Side-chain replacements in a minibinder against an IS200-like transposase domain

The target was a transposase IS200-like domain-containing protein from Pseudomonadota: MPRRPRVLLSEYPLHIVQRGINREPCFFAEEDYHCYLHWLEEAAQSCGCAIHAYVLMTNHVHLLLTPSESGTPARLMQSLGRRYVQYVNRF

The starting binder had 92 residues: QNWKPRKVGFNPDSLEDGRENPRGFKFVYFYAKFYEKDGKDYLFLLFALLNLITKELLVIIVYEDEDDIYEKVFVMSKEKLEELIRYVEENQ

Modelled complex:
């Protein structure tokens, strides 16, 4: 069993850092931020997480979010990361 | 400077209305400062959320430099948070 019950961790704020590969820049133009934020909003809604704040750095992201009781923040971050990487590598 | 903040903002969390999540937290304050000291760059983040059950503030403070990200979590009263806010905004 986890050391901390999942129910108590849901509805509790999480600070999450998501880094780019090898600490390389992951945002290159203003459009990249807009695309990332759009998919963040979609993934947050799909995975039952409320996004409170974000700081988009050149090579990583800070997020503050609270998962609902049924929320899946790990799935959110995996889905968002995969979608954004596909966007960056679209050519 | 490669890790400088490029976009900062709040999600105006329409889905996180306090009345619809009575067991949760309401996001009430955010402060971010990017600063230079002794030739090195730093990021300071402060998030504050109201615990809707206990009415105490959960305060998450993040310090970041080029190498490390450091997080501290506090529970405090509204009065203590107001004092902290005054300090951080005055000592920017």
């Amino acid at each position: 069993m986890p050391r901390r019950p999942r129910v108590l961790l849901s509805e509790y704020p999480l600070h999450i850092v998501q880094r780019g590969i090898n600490r390389e820049p992951c945002f290159f133009a203003e459009e990249d931020y807009h695309c990332y934020l759009h998919w963040l909003e979609e993934a947050a809604q799909s995975c039952g997480c409320a996004i409170h704040a974000y700081v988009l750095m050149t090579n990583h992201v800070h997020l503050l979010l609270t998962p609902s009781e049924s929320g899946t923040p790990a799935r959110l971050m995996q889905s968002l990361g995969r979608r954004y990487v596909q966007y960056v590598n679209r050519f | 400077q490669n890790w400088k903040p490029r976009k900062v903002g709040f999600n105006p969390d329409s889905l996180e209305d306090g009345r619809e999540n009575p067991r949760g937290f309401k996001f009430v304050y955010f402060y971010a400062k990017f600063y230079e000291k002794d030739g090195k760059d730093y990021l300071f983040l402060l998030f504050a959320l109201l615990n809707l059950i206990t009415k105490e503030l959960l305060v998450i403070i993040v310090y970041e430099d080029e190498d490390d990200i450091y997080e501290k979590v506090f529970v405090m009263s509204k009065e203590k948070l107001e004092e902290l806010i005054r300090y951080v905004e005055e000592n920017q």

The site centered on the target's beta sheet, with hydrophobic Ala53, Val55, Met57 and Leu64 alongside His15, His60 and His62. The binder's first strand paired with the backbone at target Tyr54 and Leu56, while its other strands covered the sheet's face. All structures and effects on binding described here were predicted by a model, not measured in a laboratory. Each variant was compared with the parent, the best design at that point, and replaced residues always belong to the binder.

Variant 1 changed Arg6 to Asp, Arg23 to Lys and Val75 to Ile. Arg6 had touched target Tyr33, Leu56 and Thr58, Arg23 target Glu11 and Glu69, and Val75 nothing consistently. The calculation had no clear preference, so the parent stayed. The hydrogen bond to target Tyr33 and salt bridge to Glu69 disappeared, suggesting that both loop arginines were dispensable.

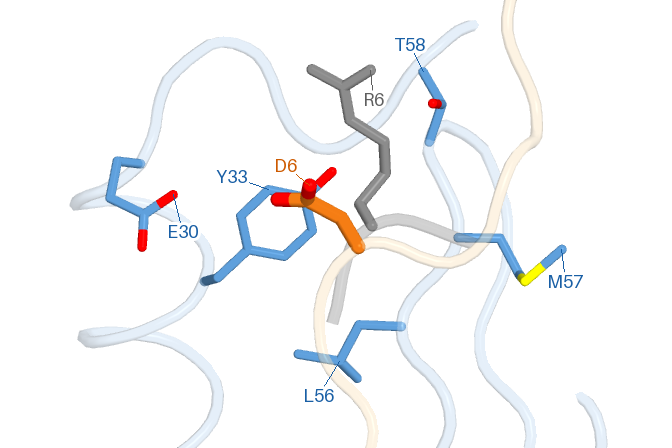
Arg6 to Asp near target Tyr33 and Leu56, with the old side chain gray, the new one orange and target residues blue. The close-ups each come from a single predicted structure, whose polar contacts are dashed; the text goes by what most predictions agree on, which may be fewer bonds.

Variant 2 changed Phe27 to Leu, Phe47 to His and Leu49 to Gln, strand residues that surrounded target Leu64. It was strongly disfavored. Positions 27 and 47 lost target Ala53, and Gln49 kept only target Pro13. Smaller or more polar side chains probably covered this hydrophobic patch poorly.

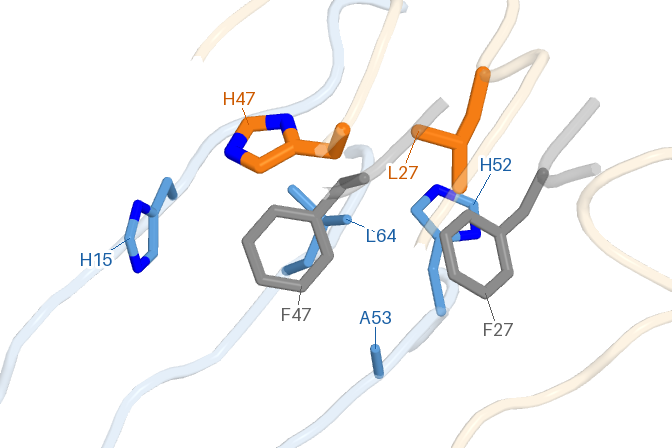
Phe27 to Leu and Phe47 to His near target Ala53 and Leu64.

Variant 3 combined Arg6 to Lys, Leu45 to Met and Glu64 to Thr. On neighboring strands, Leu45 had rested against target Val55 and His62, and Glu64 had hydrogen-bonded to target His60 and His62. The calculation strongly disfavored this set. Met45 kept its partners, but Thr64 made no steady contact, making the lost histidine bonds a likely cause.

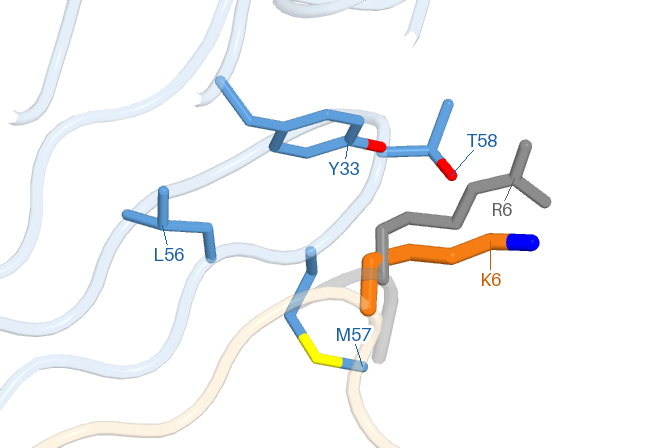
Arg6 to Lys near target Tyr33 and Thr58.

Variant 4 changed Arg6 to Ser, Phe25 to Ile and Glu64 to Arg. Phe25, on the second strand, had covered target Tyr12 and Pro13. The result was heavily disfavored. No reliable bound arrangement emerged, so contacts could not explain it.

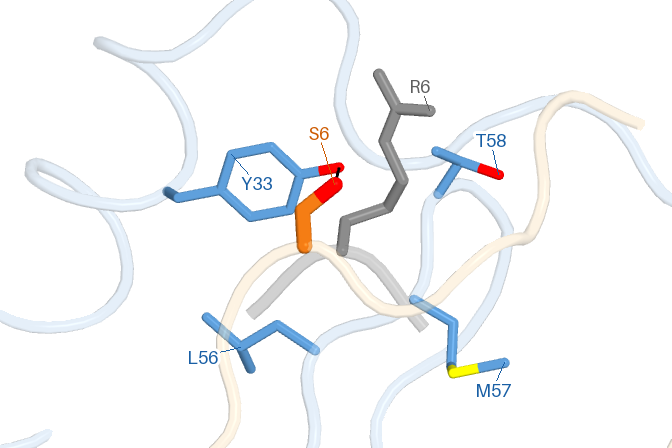
Arg6 to Ser near target Tyr33 and Leu56.

Variant 5 carried Pro5 to Ile, Arg6 to Asp and Ile69 to Leu. Pro5 had touched target Met57, and Ile69, on the fifth strand, target Val17 and His62. This was disfavored. Ile5 added target Val55, but Leu69 moved to target His15 and Asp6 lost the backbone bond to target Leu56. Since Asp6 had been tolerated earlier, the other replacements were likelier causes.

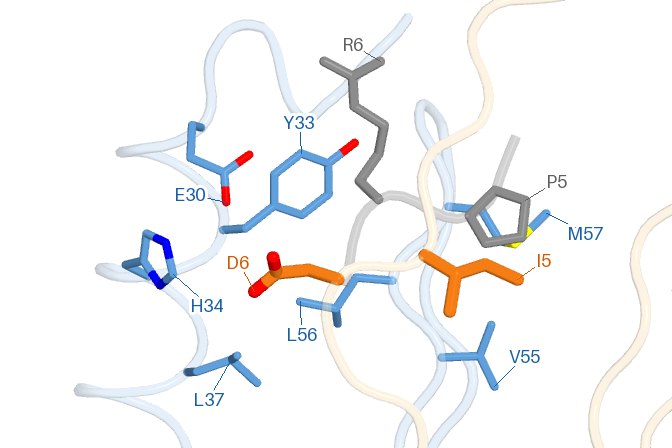
Arg6 to Asp and Pro5 to Ile near target Tyr33 and Met57, with the old binder overlaid on the new pose.

Variant 6 changed Asn2 to Pro, Asp13 to Asn and Glu71 to Gln. Asn2 had grazed target Thr58 and Asn59, Asp13 had no steady partner, and Glu71 had hydrogen-bonded to target His15. It was neither favored nor disfavored. Pro2 made backbone bonds to those loop residues, and Gln71 kept the histidine bond, which apparently needed no charge.

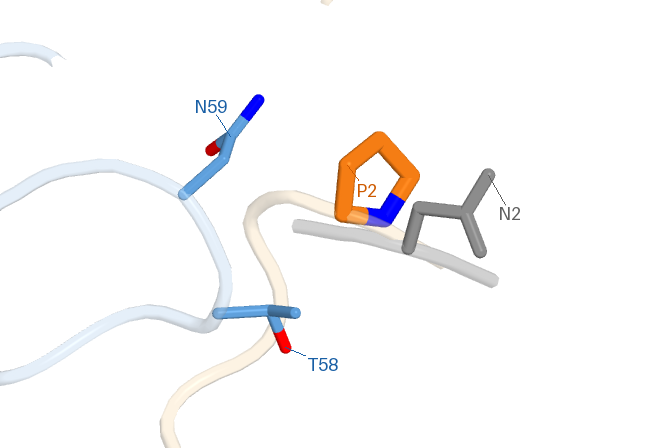
Asn2 to Pro near target Thr58 and Asn59.

Variant 7 combined Lys4 to Glu, Phe25 to Tyr and Glu64 to Phe. Lys4's backbone had bonded to target Thr58. The calculation strongly disfavored the combination. That bond vanished, and Tyr25 lost target Tyr12. Phe64 lay against target Val17, Arg19, His60 and His62, but its bulk probably could not substitute for hydrogen bonds.

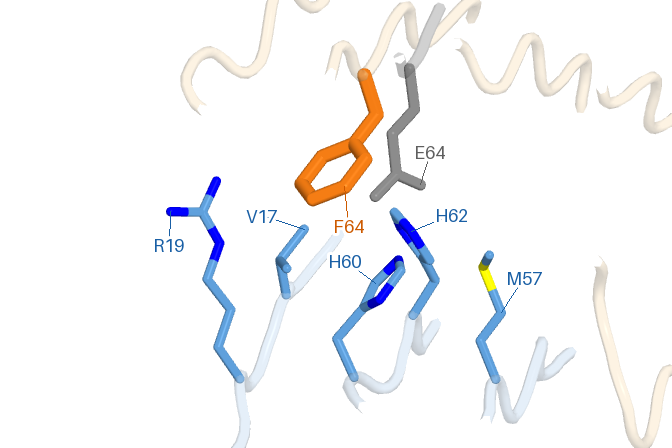
Glu64 to Phe near target Val17, Arg19, His60 and His62.

Variant 8 changed Arg6 to Gln, Arg23 to Lys and Glu71 to Lys, whose partners had included target Tyr33, Glu69 and His15, respectively. It came out about level with the parent. Lys71 bonded to target His15 and its backbone, again suggesting that hydrogen bonding mattered more than charge there.

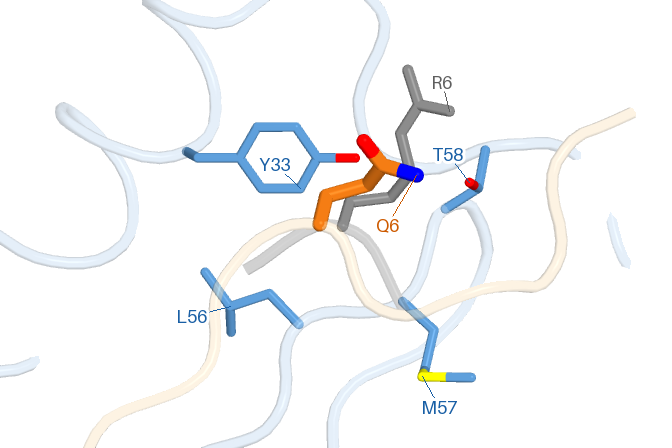
Arg6 to Gln near target Tyr33 and Leu56.

Variant 9 carried Phe10 to Glu, Phe27 to Asn and Glu71 to Asp. Both phenylalanines had touched target Ala53. The calculation was essentially indifferent. Glu10 only brushed the target, Asn27 bonded to the backbone of target His52, and Asp71 still reached target His15. Binder Ile60 gained contact with target Leu64, perhaps compensating for the missing ring at 27.

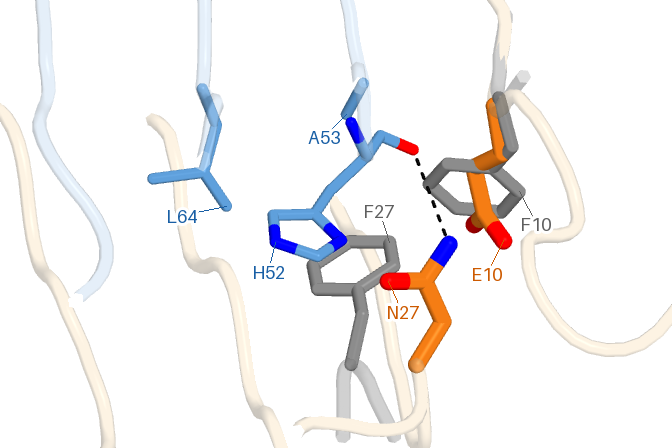
Phe27 to Asn and Phe10 to Glu near target His52, Ala53 and Leu64.

Variant 10 changed Arg6 to Phe, Leu49 to Tyr and Glu64 to Gln. Leu49 had contacted target Pro13, His52 and Leu64. This set was disfavored by a wide margin. Tyr49 kept those partners and Gln64 the histidine bonds, while Phe6 barely engaged and binder Glu71 lost its bond to target His15. Lost charge at 64 or extra bulk at 49 may have mattered, but neither was isolated.

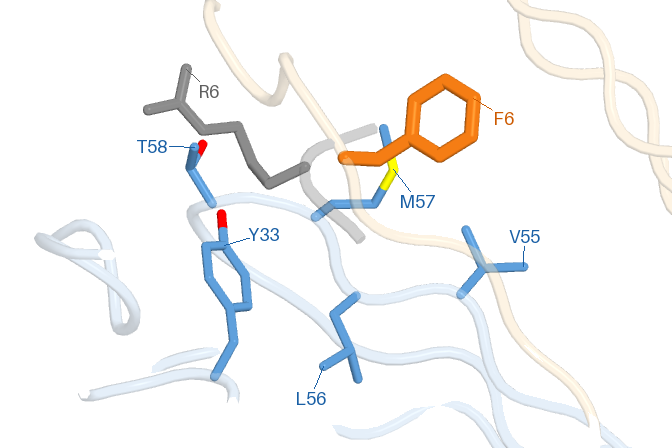
Arg6 to Phe near target Leu56 and Met57.

Variant 11 combined Gln1 to Asn, Pro5 to Asn and Arg23 to Lys. Gln1 had no steady partner, Pro5 had touched target Met57, and Arg23 target Glu11 and Glu69. The calculation favored it, and it became the parent. Asn5 made backbone bonds to target Tyr33 and Thr58, and binder Phe34 reached target Val55 and Met57. Lys23 had brought no gain in earlier sets, so a plausible explanation was that removing proline freed the loop backbone.

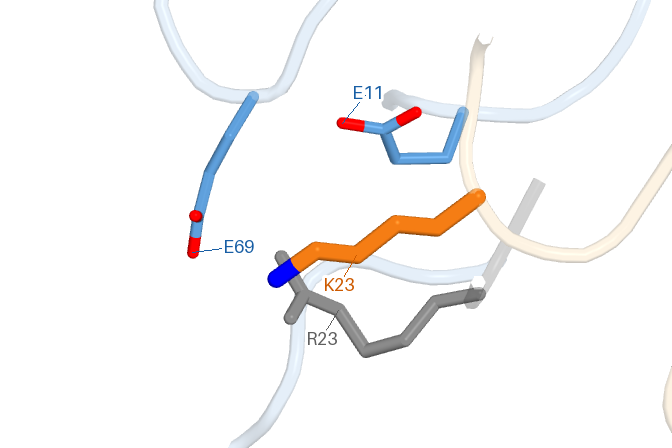
Arg23 to Lys near target Glu11 and Glu69.

Variant 12 changed Trp3 to Phe, Phe27 to Leu and Leu45 to Asn, whose partners had included target Met57, Leu64 and Val55, respectively. It was strongly disfavored. Phe3 left Met57, Leu27 kept only target His52, and Asn45 scarcely reached the sheet. Thinner hydrophobic coverage was the likely cost.

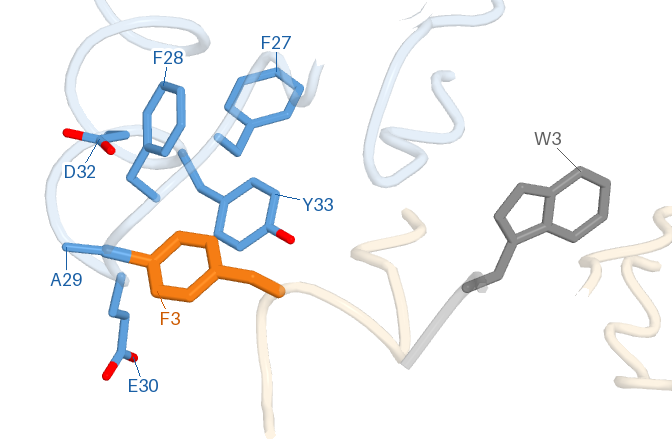
Trp3 to Phe with target Phe28, Glu30 and Tyr33, the old binder overlaid on the new pose.

Variant 13 changed Trp3 to Phe, Glu16 to Pro and Lys33 to Leu. Only Trp3 had a steady partner, target Met57. It was favored, and all three replacements passed into the parent. Phe3 held Met57, while Pro16 settled against target Cys49, Ala50 and Ser68. Nearby, binder Asp17 bonded to target Ser68, and binder Arg19 formed a salt bridge with target Glu11. Proline may have stiffened this loop in a shape that extended the interface.

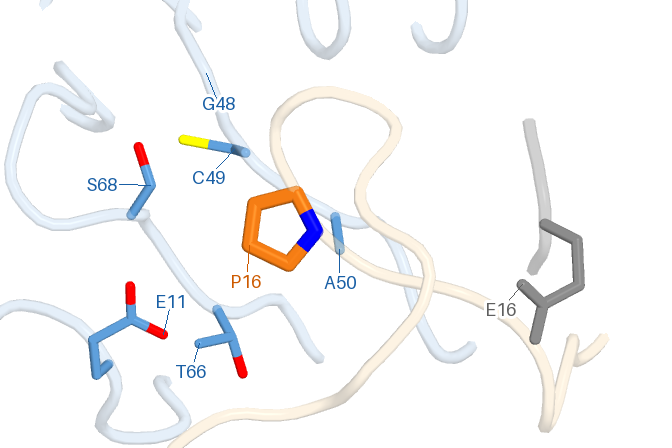
Glu16 to Pro near target Cys49, Ala50 and Ser68, with the old binder overlaid on the new pose.

Variant 14 carried Phe3 to Val, Phe47 to Val and Glu64 to Ser. Phe3 had touched target Met57, Phe47 target His15, Ala53 and Leu64, and Glu64 target Met57, His60 and His62. The calculation heavily disfavored it. The binder shifted, Val3 disengaged, Val47 kept only target Leu64, and Ser64 hardly reached the histidines. These side chains were probably too short.

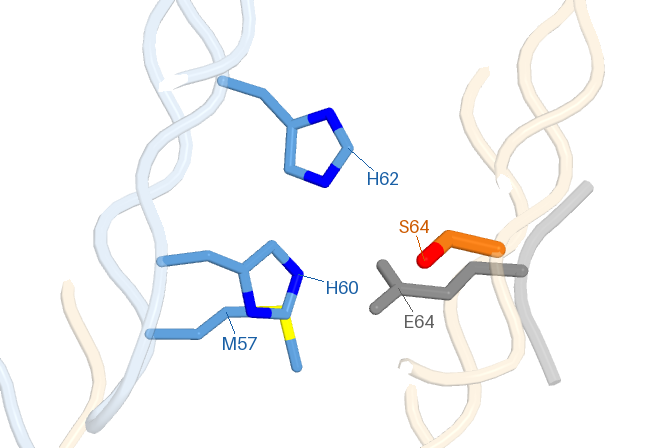
Glu64 to Ser near target Met57, His60 and His62.

Variant 15 changed Arg6 to Ile, Lys7 to Arg and Phe34 to Tyr. Arg6's backbone had bonded to target Tyr33, Lys7 had contacted target Glu30, Tyr33, Leu37 and Leu56, and Phe34 target Val55. It was strongly disfavored. Ile6 turned to target Met57, Arg7 kept the Glu30 salt bridge but lost Leu37, and Tyr34 lost contact, possibly because its hydroxyl suited the nonpolar surface poorly.

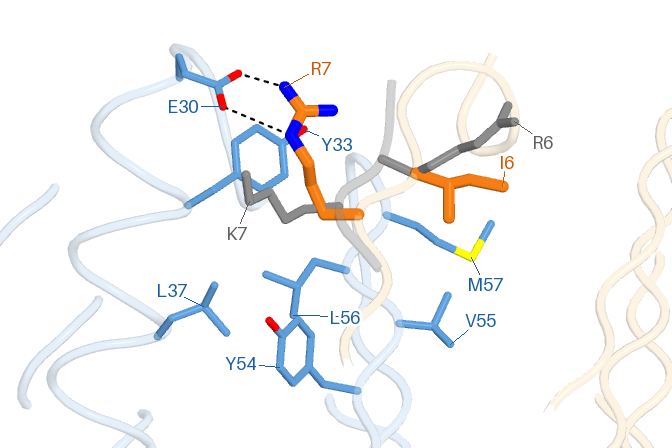
Lys7 to Arg and Arg6 to Ile near target Glu30, Tyr33 and Leu37.

Variant 16 combined Asp17 to Tyr, Phe34 to Leu and Ile69 to Glu, whose partners had included target Ser68, Val55 and His62, respectively. The calculation disfavored it by a large margin. Tyr17 touched Ser68 without the hydrogen bond, Leu34 lost contact, and Glu69 kept only target Val17. A charge against valine plausibly added to those losses.

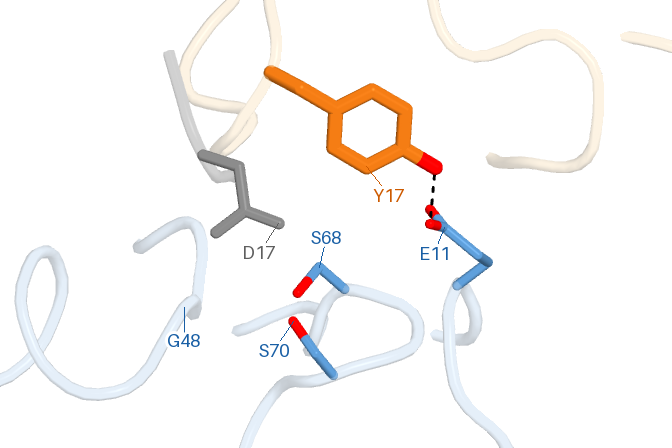
Asp17 to Tyr near target Ser68 and Ser70.

Variant 17 changed Arg19 to Gln, Phe25 to Tyr and Ile69 to Arg, whose partners had included target Glu11, Tyr12 and His62, respectively. It was strongly disfavored. Tyr25 kept its contacts, but Gln19 lost the salt bridge, and Arg69 left His62 and sat close to the target's own Arg19, probably causing repulsion.

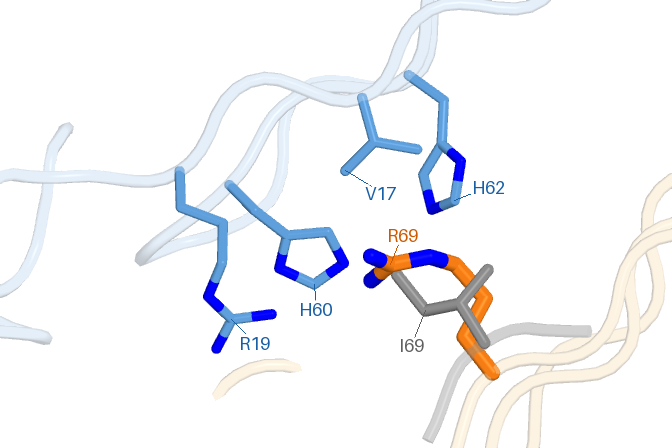
Ile69 to Arg near target Val17, Arg19 and His62.

The best design was variant 13, strongly favored over the start by the calculation. It carried Gln1 to Asn, Trp3 to Phe, Pro5 to Asn, Glu16 to Pro, Arg23 to Lys and Lys33 to Leu: NNFKNRKVGFNPDSLPDGRENPKGFKFVYFYALFYEKDGKDYLFLLFALLNLITKELLVIIVYEDEDDIYEKVFVMSKEKLEELIRYVEENQ

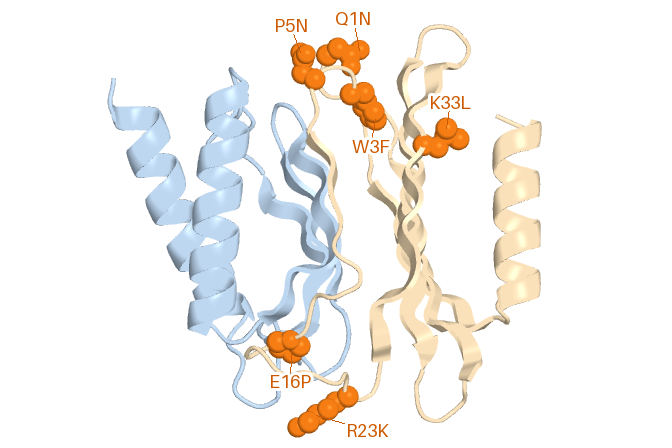
The final complex, with the target pale blue, the binder pale orange and side chains that differ from the start as orange spheres.

Replacements always came in groups, so preferences at single positions remain inferences. The predictions favored a binder that paired its first strand with the target sheet and kept hydrophobic cover from Phe25, Phe34, Leu45, Phe47, Leu49 and Ile69. They also favored Glu64 facing target His60 and His62, since every variant replacing it was strongly disfavored, even with glutamine. Gains accompanied loop changes, with Asn5 bonding through its backbone and Pro16 reaching target Cys49 and Ala50.

Binder position 71 accepted varied hydrogen-bonding side chains, and positions 6, 10, 23 and 27 tolerated some polar replacements. The predictions argued against shrinking the central hydrophobic residues at 45 and 47, adding polar groups at 34, 45, 47 or 49, or placing either charge at 69.